Q: How does this 67-residue minibinder sit on its target, the nickel-responsive regulator from Pseudomonadota?

Target: MGAVERMTITMPAELAETLRQTVAGGEYASTSEVVREALRDWTRSRDTERRELEALRAAIKAGLDSGPGIPADQVFAELRARYAAKS

Starting design: SEEIKELIKEALENGDGGIFPLENGAVYVLGIDAEGLKKLKKIVEEDPEFSSVSALIVDAIRQYANQ

Predicted complex (target, then binder):
């Protein structure tokens, strides 16, 4: 339905070899399919994390609006670092 | 740069994208729908961790490969 755009990506040889081996394993017909799946998974994980952070951010803001406390940006920075370490 | 453009041209004639080795890395040709690209550009704009859509895609592939 939407238009297709082409782009080029440079990547380390190690990563390119990983993509080739994944296709050679027969589960995917092309590297484009592997990359599309990787992007879908990446986007889904980001959307889930953002929803969880937004919900937590709203709960903390409701508490902060009741009185003074730790700055919200500091709390969010700590939570973001915690989730980033889980890879 | 002109060598990379020729490789991309040949890849398109042989199918959609592919990985083409270079001395110190590889070039990957990718077709992506315009709505998907717009979404990725917005993420790059909102998150200073990523300098470009290309860097984001490389990161996504790396995370996928490391799971």
């Amino acid at each position: 339905m939407g238009a297709v755009e082409r782009m080029t990506i440079t990547m380390p040889a190690e990563l390119a070899e990983t993509l080739r081996q994944t296709v050679a394993g027969g589960e995917y017909a092309s590297t484009s399919e592997v990359v599309r799946e990787a992007l879908r998974d990446w986007t889904r994980s980001r959307d889930t994390e953002r929803r969880e952070l937004e919900a937590l951010r709203a709960a903390i803001k409701a508490g902060l609006d009741s009185g003074p406390g730790i700055p919200a940006d500091q709390v969010f920075a700590e939570l973001r670092a915690r989730y980033a370490a889980k890879s | 740069s002109e060598e990379i453009k020729e490789l991309i041209k040949e890849a398109l004639e042989n199918g959609d994208g592919g990985i083409f080795p270079l001395e110190n890395g590889a070039v990957y040709v990718l077709g992506i729908d315009a709505e998907g690209l717009k979404k990725l550009k917005k993420i790059v704009e909102e998150d200073p961790e990523f300098s470009s859509v290309s860097a984001l895609i490389v990161d996504a592939i790396r995370q996928y490969a490391n799971q």

A: The binder's second strand pairs with the target's strand along E5, M7, I9 and M11, while its second and third helices meet the target's helices. All structures and binding effects here are computed, not measured.

Q: Would A26R with Y64I make binding worse or better?

A: Worse, by prediction, so both are dropped. Binder A26 pairs backbones with target M11, while binder Y64 hydrogen-bonds to target Y28 and lies against V34, E37, A38 and D41. The variant cannot be placed reliably, and neither mutation can be blamed alone.

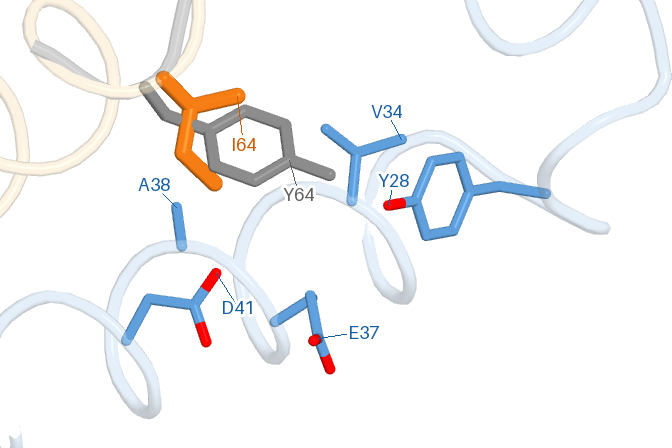
Y64I, with the old side chain gray, the new one orange, and target Y28, V34, E37, A38 and D41 blue. Here and below, any dashes link polar atoms that lie close in one sampled model; some don't hold up in repeat predictions, and the text doesn't count them.

Q: Does E46W improve binding, or is it a liability?

A: Neither; it is predicted to be neutral and is not kept. The glutamate in the binder's second helix has no stable partner, and tryptophan only grazes target R46, probably burying little surface.

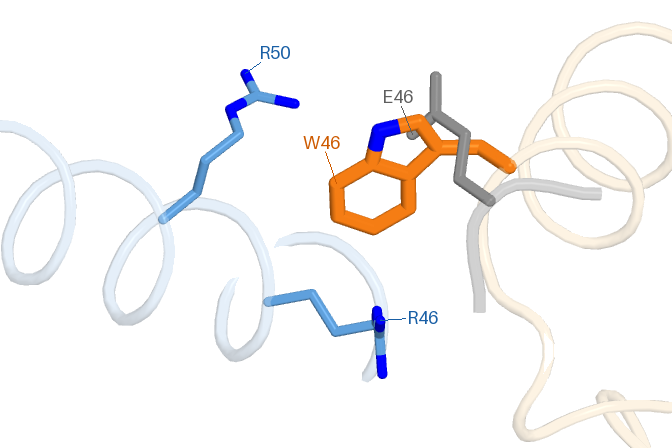
E46W beside target R46 and R50.

Q: Does the A26E variant retain less affinity than the start?

A: No, predicted affinity is about the same, so alanine stays. Glutamate keeps the backbone bond to target M11, meets A13 and A16, and forms a salt bridge with R20. Binder L30 loses target V35, which may offset those gains.

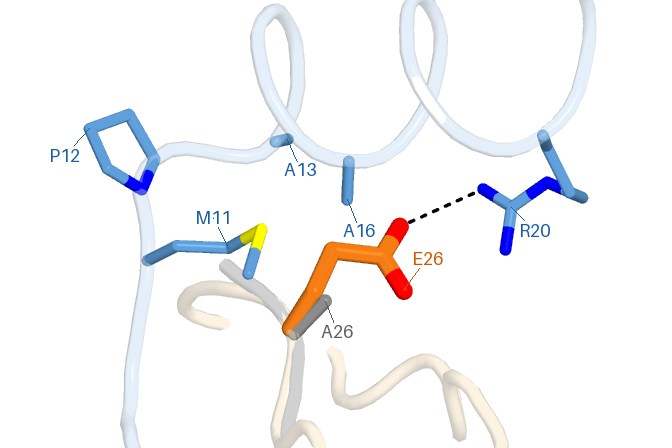
A26E with target M11, A13, A16 and R20.

Q: What happens to affinity with E49T?

A: Computed affinity holds steady, and the mutation is left out. This binder loop position gives up a marginal contact with target R46, which binder I43 now touches.

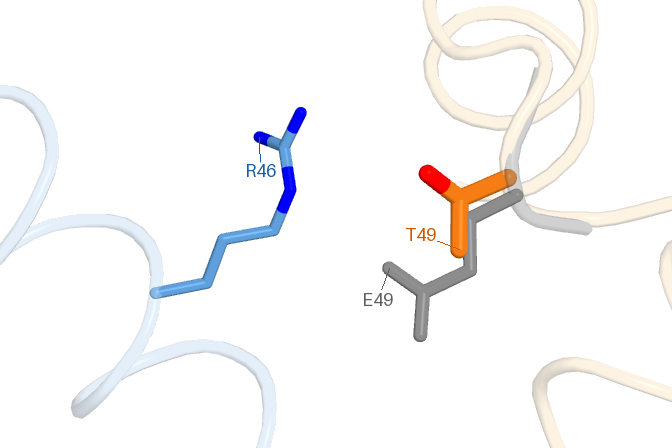
E49T near target R46.

Q: Does binder Y28L retain, exceed or fall short of the start's binding?

A: It exceeds it in the prediction and becomes the best design so far. Leucine on the second strand keeps the contacts with target I9, M11 and T31, but loses V35 and tyrosine's hydrogen bonds to T31 and S32. Binder L12 gains target M7 and T8, while binder V53 loses M7. A smaller nonpolar side chain may fit this largely hydrophobic site more comfortably.

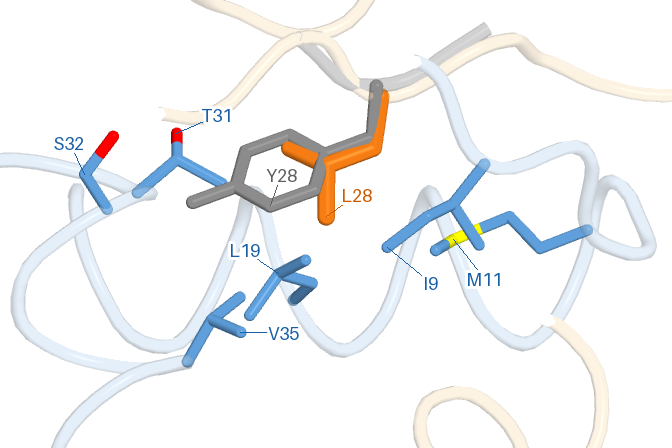
Y28L among target I9, M11, T31, S32 and V35.

Q: Would adding Q63M make binding worse or better?

A: Neither, as modelled, so glutamine stays. Methionine in the third helix turns a glancing contact with target W42 into a fuller one, apparently too little to matter.

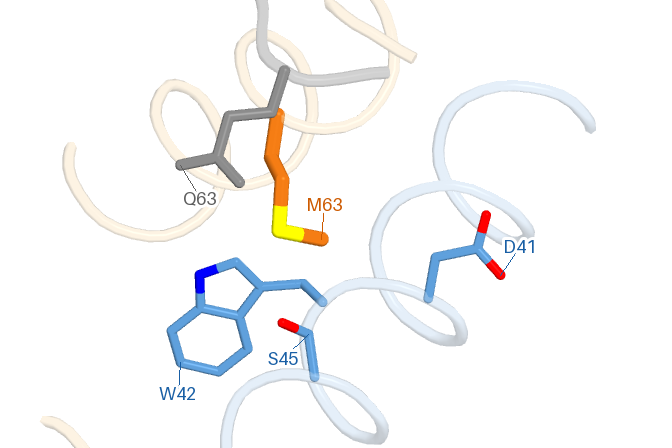
Q63M beside target D41, W42 and S45.

Q: Is V29L an improvement or a liability?

A: It is predicted to be neutral and is set aside. Valine on the second strand skims target M7 and T8. Leucine rests against T8, but binder L12 loses target M7, perhaps an even trade.

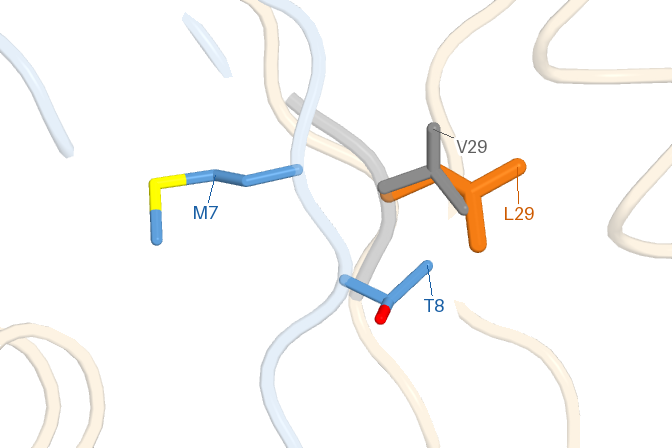
V29L with target M7 and T8.

Q: Does L30S leave less affinity than the best design so far?

A: Yes, far less is predicted, so leucine stays. Binder L30 pairs backbones with target M7 and nestles against I9 and V35. Small, polar serine probably leaves that hydrophobic space unfilled, though no dependable binding arrangement emerges to show it.

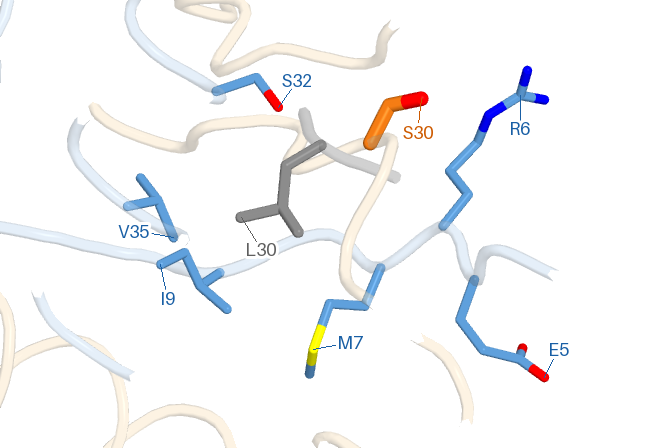
L30S among target M7, I9, S32 and V35.

Q: What happens to affinity when I57S is introduced?

A: Predicted affinity rises, and the mutation is carried forward. Isoleucine in the third helix touches target M7, I9 and L39; serine touches only I9. Elsewhere, binder L28 gains target V35, binder G31 hydrogen-bonds through its backbone to target R36, and binder K39 reaches target T43, although binder I19 loses target L19 and T31. Less bulk may let the surfaces settle together differently.

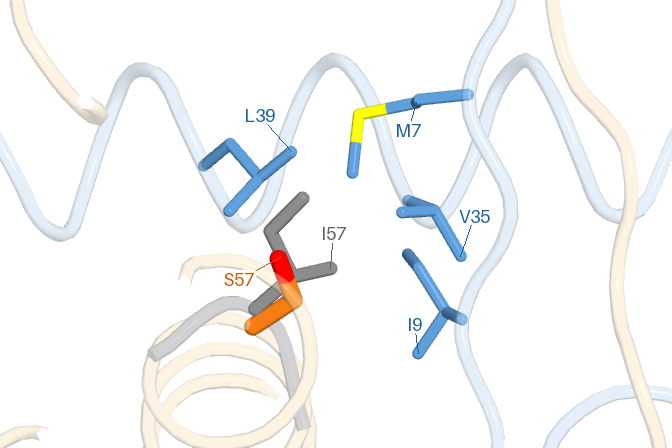
I57S with target M7, I9, V35 and L39.

Q: Does G31S retain, exceed or fall short of that binding?

A: It retains it, by prediction, and is not adopted. This strand position bonds to target R36 through its backbone, which either residue can supply.

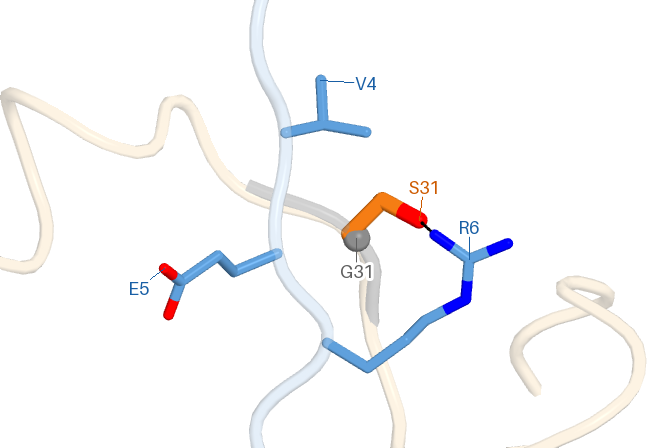
G31S beside target V4, E5 and R6.

Q: Would L30Y make binding worse or better?

A: Far worse in the prediction, so it is rejected. Leucine now fits among target M7, I9, S32 and V35, where tyrosine's ring and hydroxyl may be too bulky or polar. The variant's placement is too uncertain to confirm this.

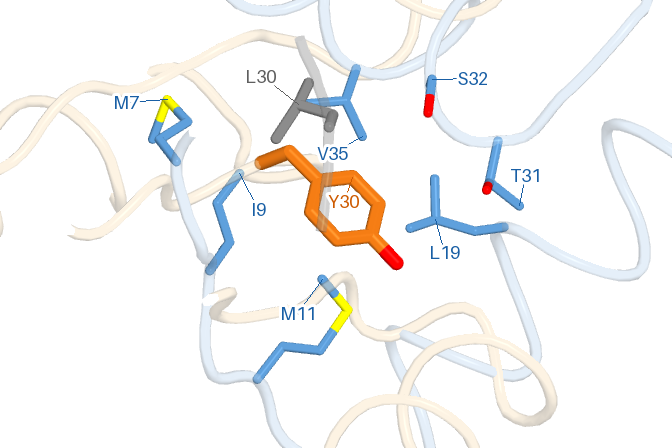
L30Y laid onto the earlier design's pose, with target M7, I9, S32 and V35.

Q: Do D47I and L56F together improve binding, or are they a liability?

A: They are a large predicted liability and are discarded. Isoleucine cannot keep the binder loop's salt bridge to target R46, and phenylalanine may crowd target W42, where binder L56 rests. No trustworthy complex emerges, and this step does not separate the two effects.

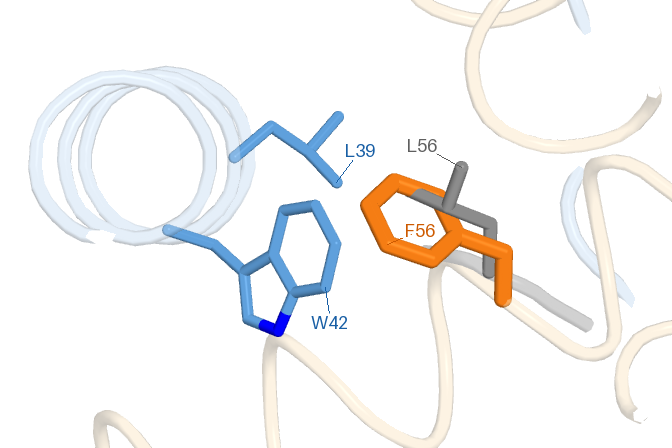
L56F beside target L39 and W42.

Q: Does Y64V retain less affinity than the best design so far?

A: Yes, much less is expected, so tyrosine stays. Valine lacks the hydroxyl that bonds to target Y28 and the broad ring that covers the target helix around A38. That plausibly explains the loss, although the variant's own contacts are uncertain.

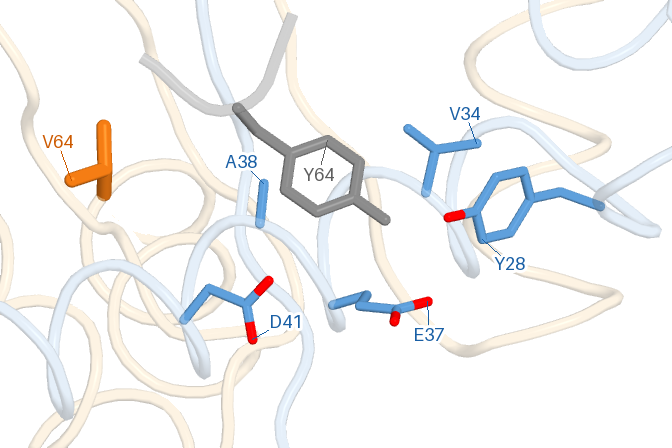
Y64V laid onto the earlier design's pose, with target Y28, V34, E37, A38 and D41.

Q: What happens to affinity with G36L and A65L?

A: Modelled affinity rises, and both are kept. Glycine in the second helix has no lasting contact, whereas leucine reaches target L39, R40 and T43. In the third helix, alanine brushes target T18, whereas leucine lies against T18 and L19. Binder L37 also gains target M7, while binder L12 and V27 lose target T8. Extra buried surface probably helps, but neither leucine earns the credit alone.

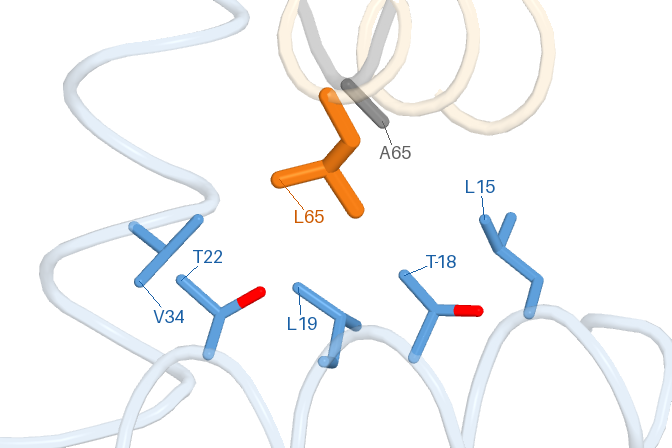
A65L with target L15, T18, L19 and T22.

Q: Does A26G with A34P retain, exceed or fall short of that binding?

A: It is predicted to fall short, so both alanines stay. Proline in the second helix adds a contact with target V4 but, lacking an amide hydrogen, loses the backbone bond to A3. Glycine keeps its bond to target M11, yet may loosen the binder's strand. Either could be responsible, even though binder I19 regains target L19, R20 and T31.

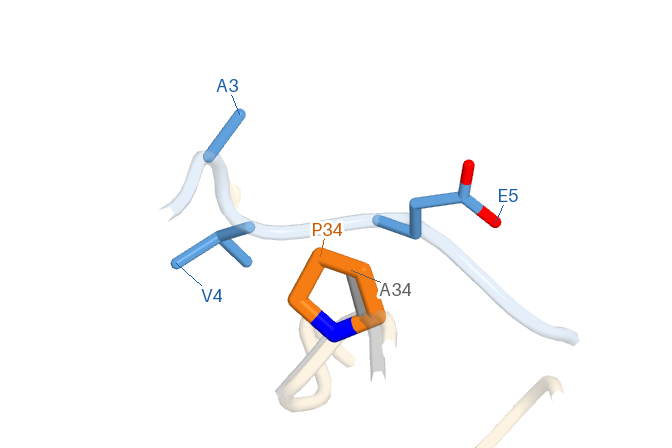
A34P beside target A3, V4 and E5.

Q: Would L30H make binding worse or better?

A: Far worse, as computed, so leucine remains. Histidine makes a backbone hydrogen bond to target S32 but loses M7, I9 and V35. The strand pairing also slips: binder G25 and V27 replace A26 and L28 opposite target M11 and I9. A polar ring seems poorly suited to this hydrophobic site.

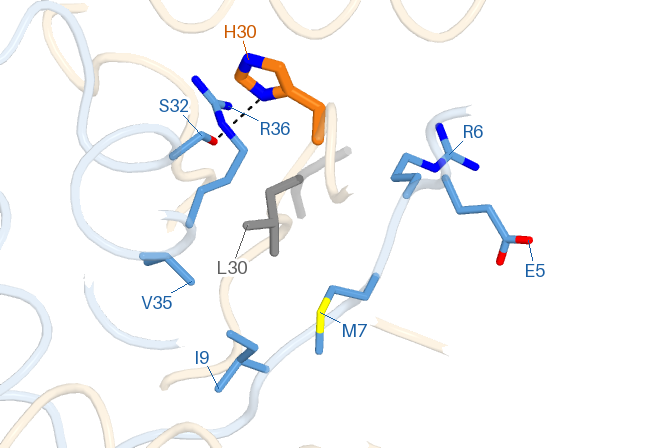
L30H among target M7, I9, S32 and V35.

Q: Which design is best overall?

A: The one carrying Y28L, G36L, I57S and A65L, which is predicted to bind far better than the start, with a confidently modelled interface.

Final design: SEEIKELIKEALENGDGGIFPLENGAVLVLGIDAELLKKLKKIVEEDPEFSSVSALSVDAIRQYLNQ

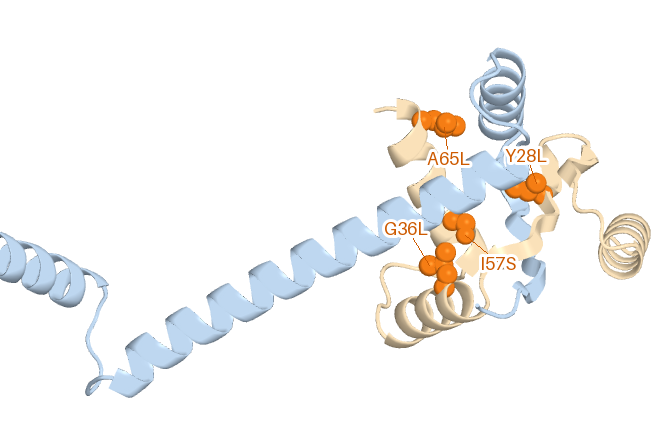
The whole final complex, with the target pale blue, the binder pale orange and the side chains that differ from the start as orange spheres.

Q: What does this target want from a binder?

A: The predictions favor backbone pairing from binder positions 26, 28, 30, 32 and 34 to target M11, I9, M7, E5 and A3. They favor leucine at binder 28 and 30, facing the hydrophobic patch around target I9 and V35, with small serine at binder 57. Against the target's helices, they favor tyrosine at binder 64 and leucines at 36 and 65, judged as a pair. Binder L40, I43, F50, L56 and A60 provide a nonpolar surround for target W42.

They argue against serine, tyrosine or histidine at binder 30, valine at 64, and the pairs A26R with Y64I, D47I with L56F, and A26G with A34P. An added contact alone, as with A26E or Q63M, need not raise predicted affinity.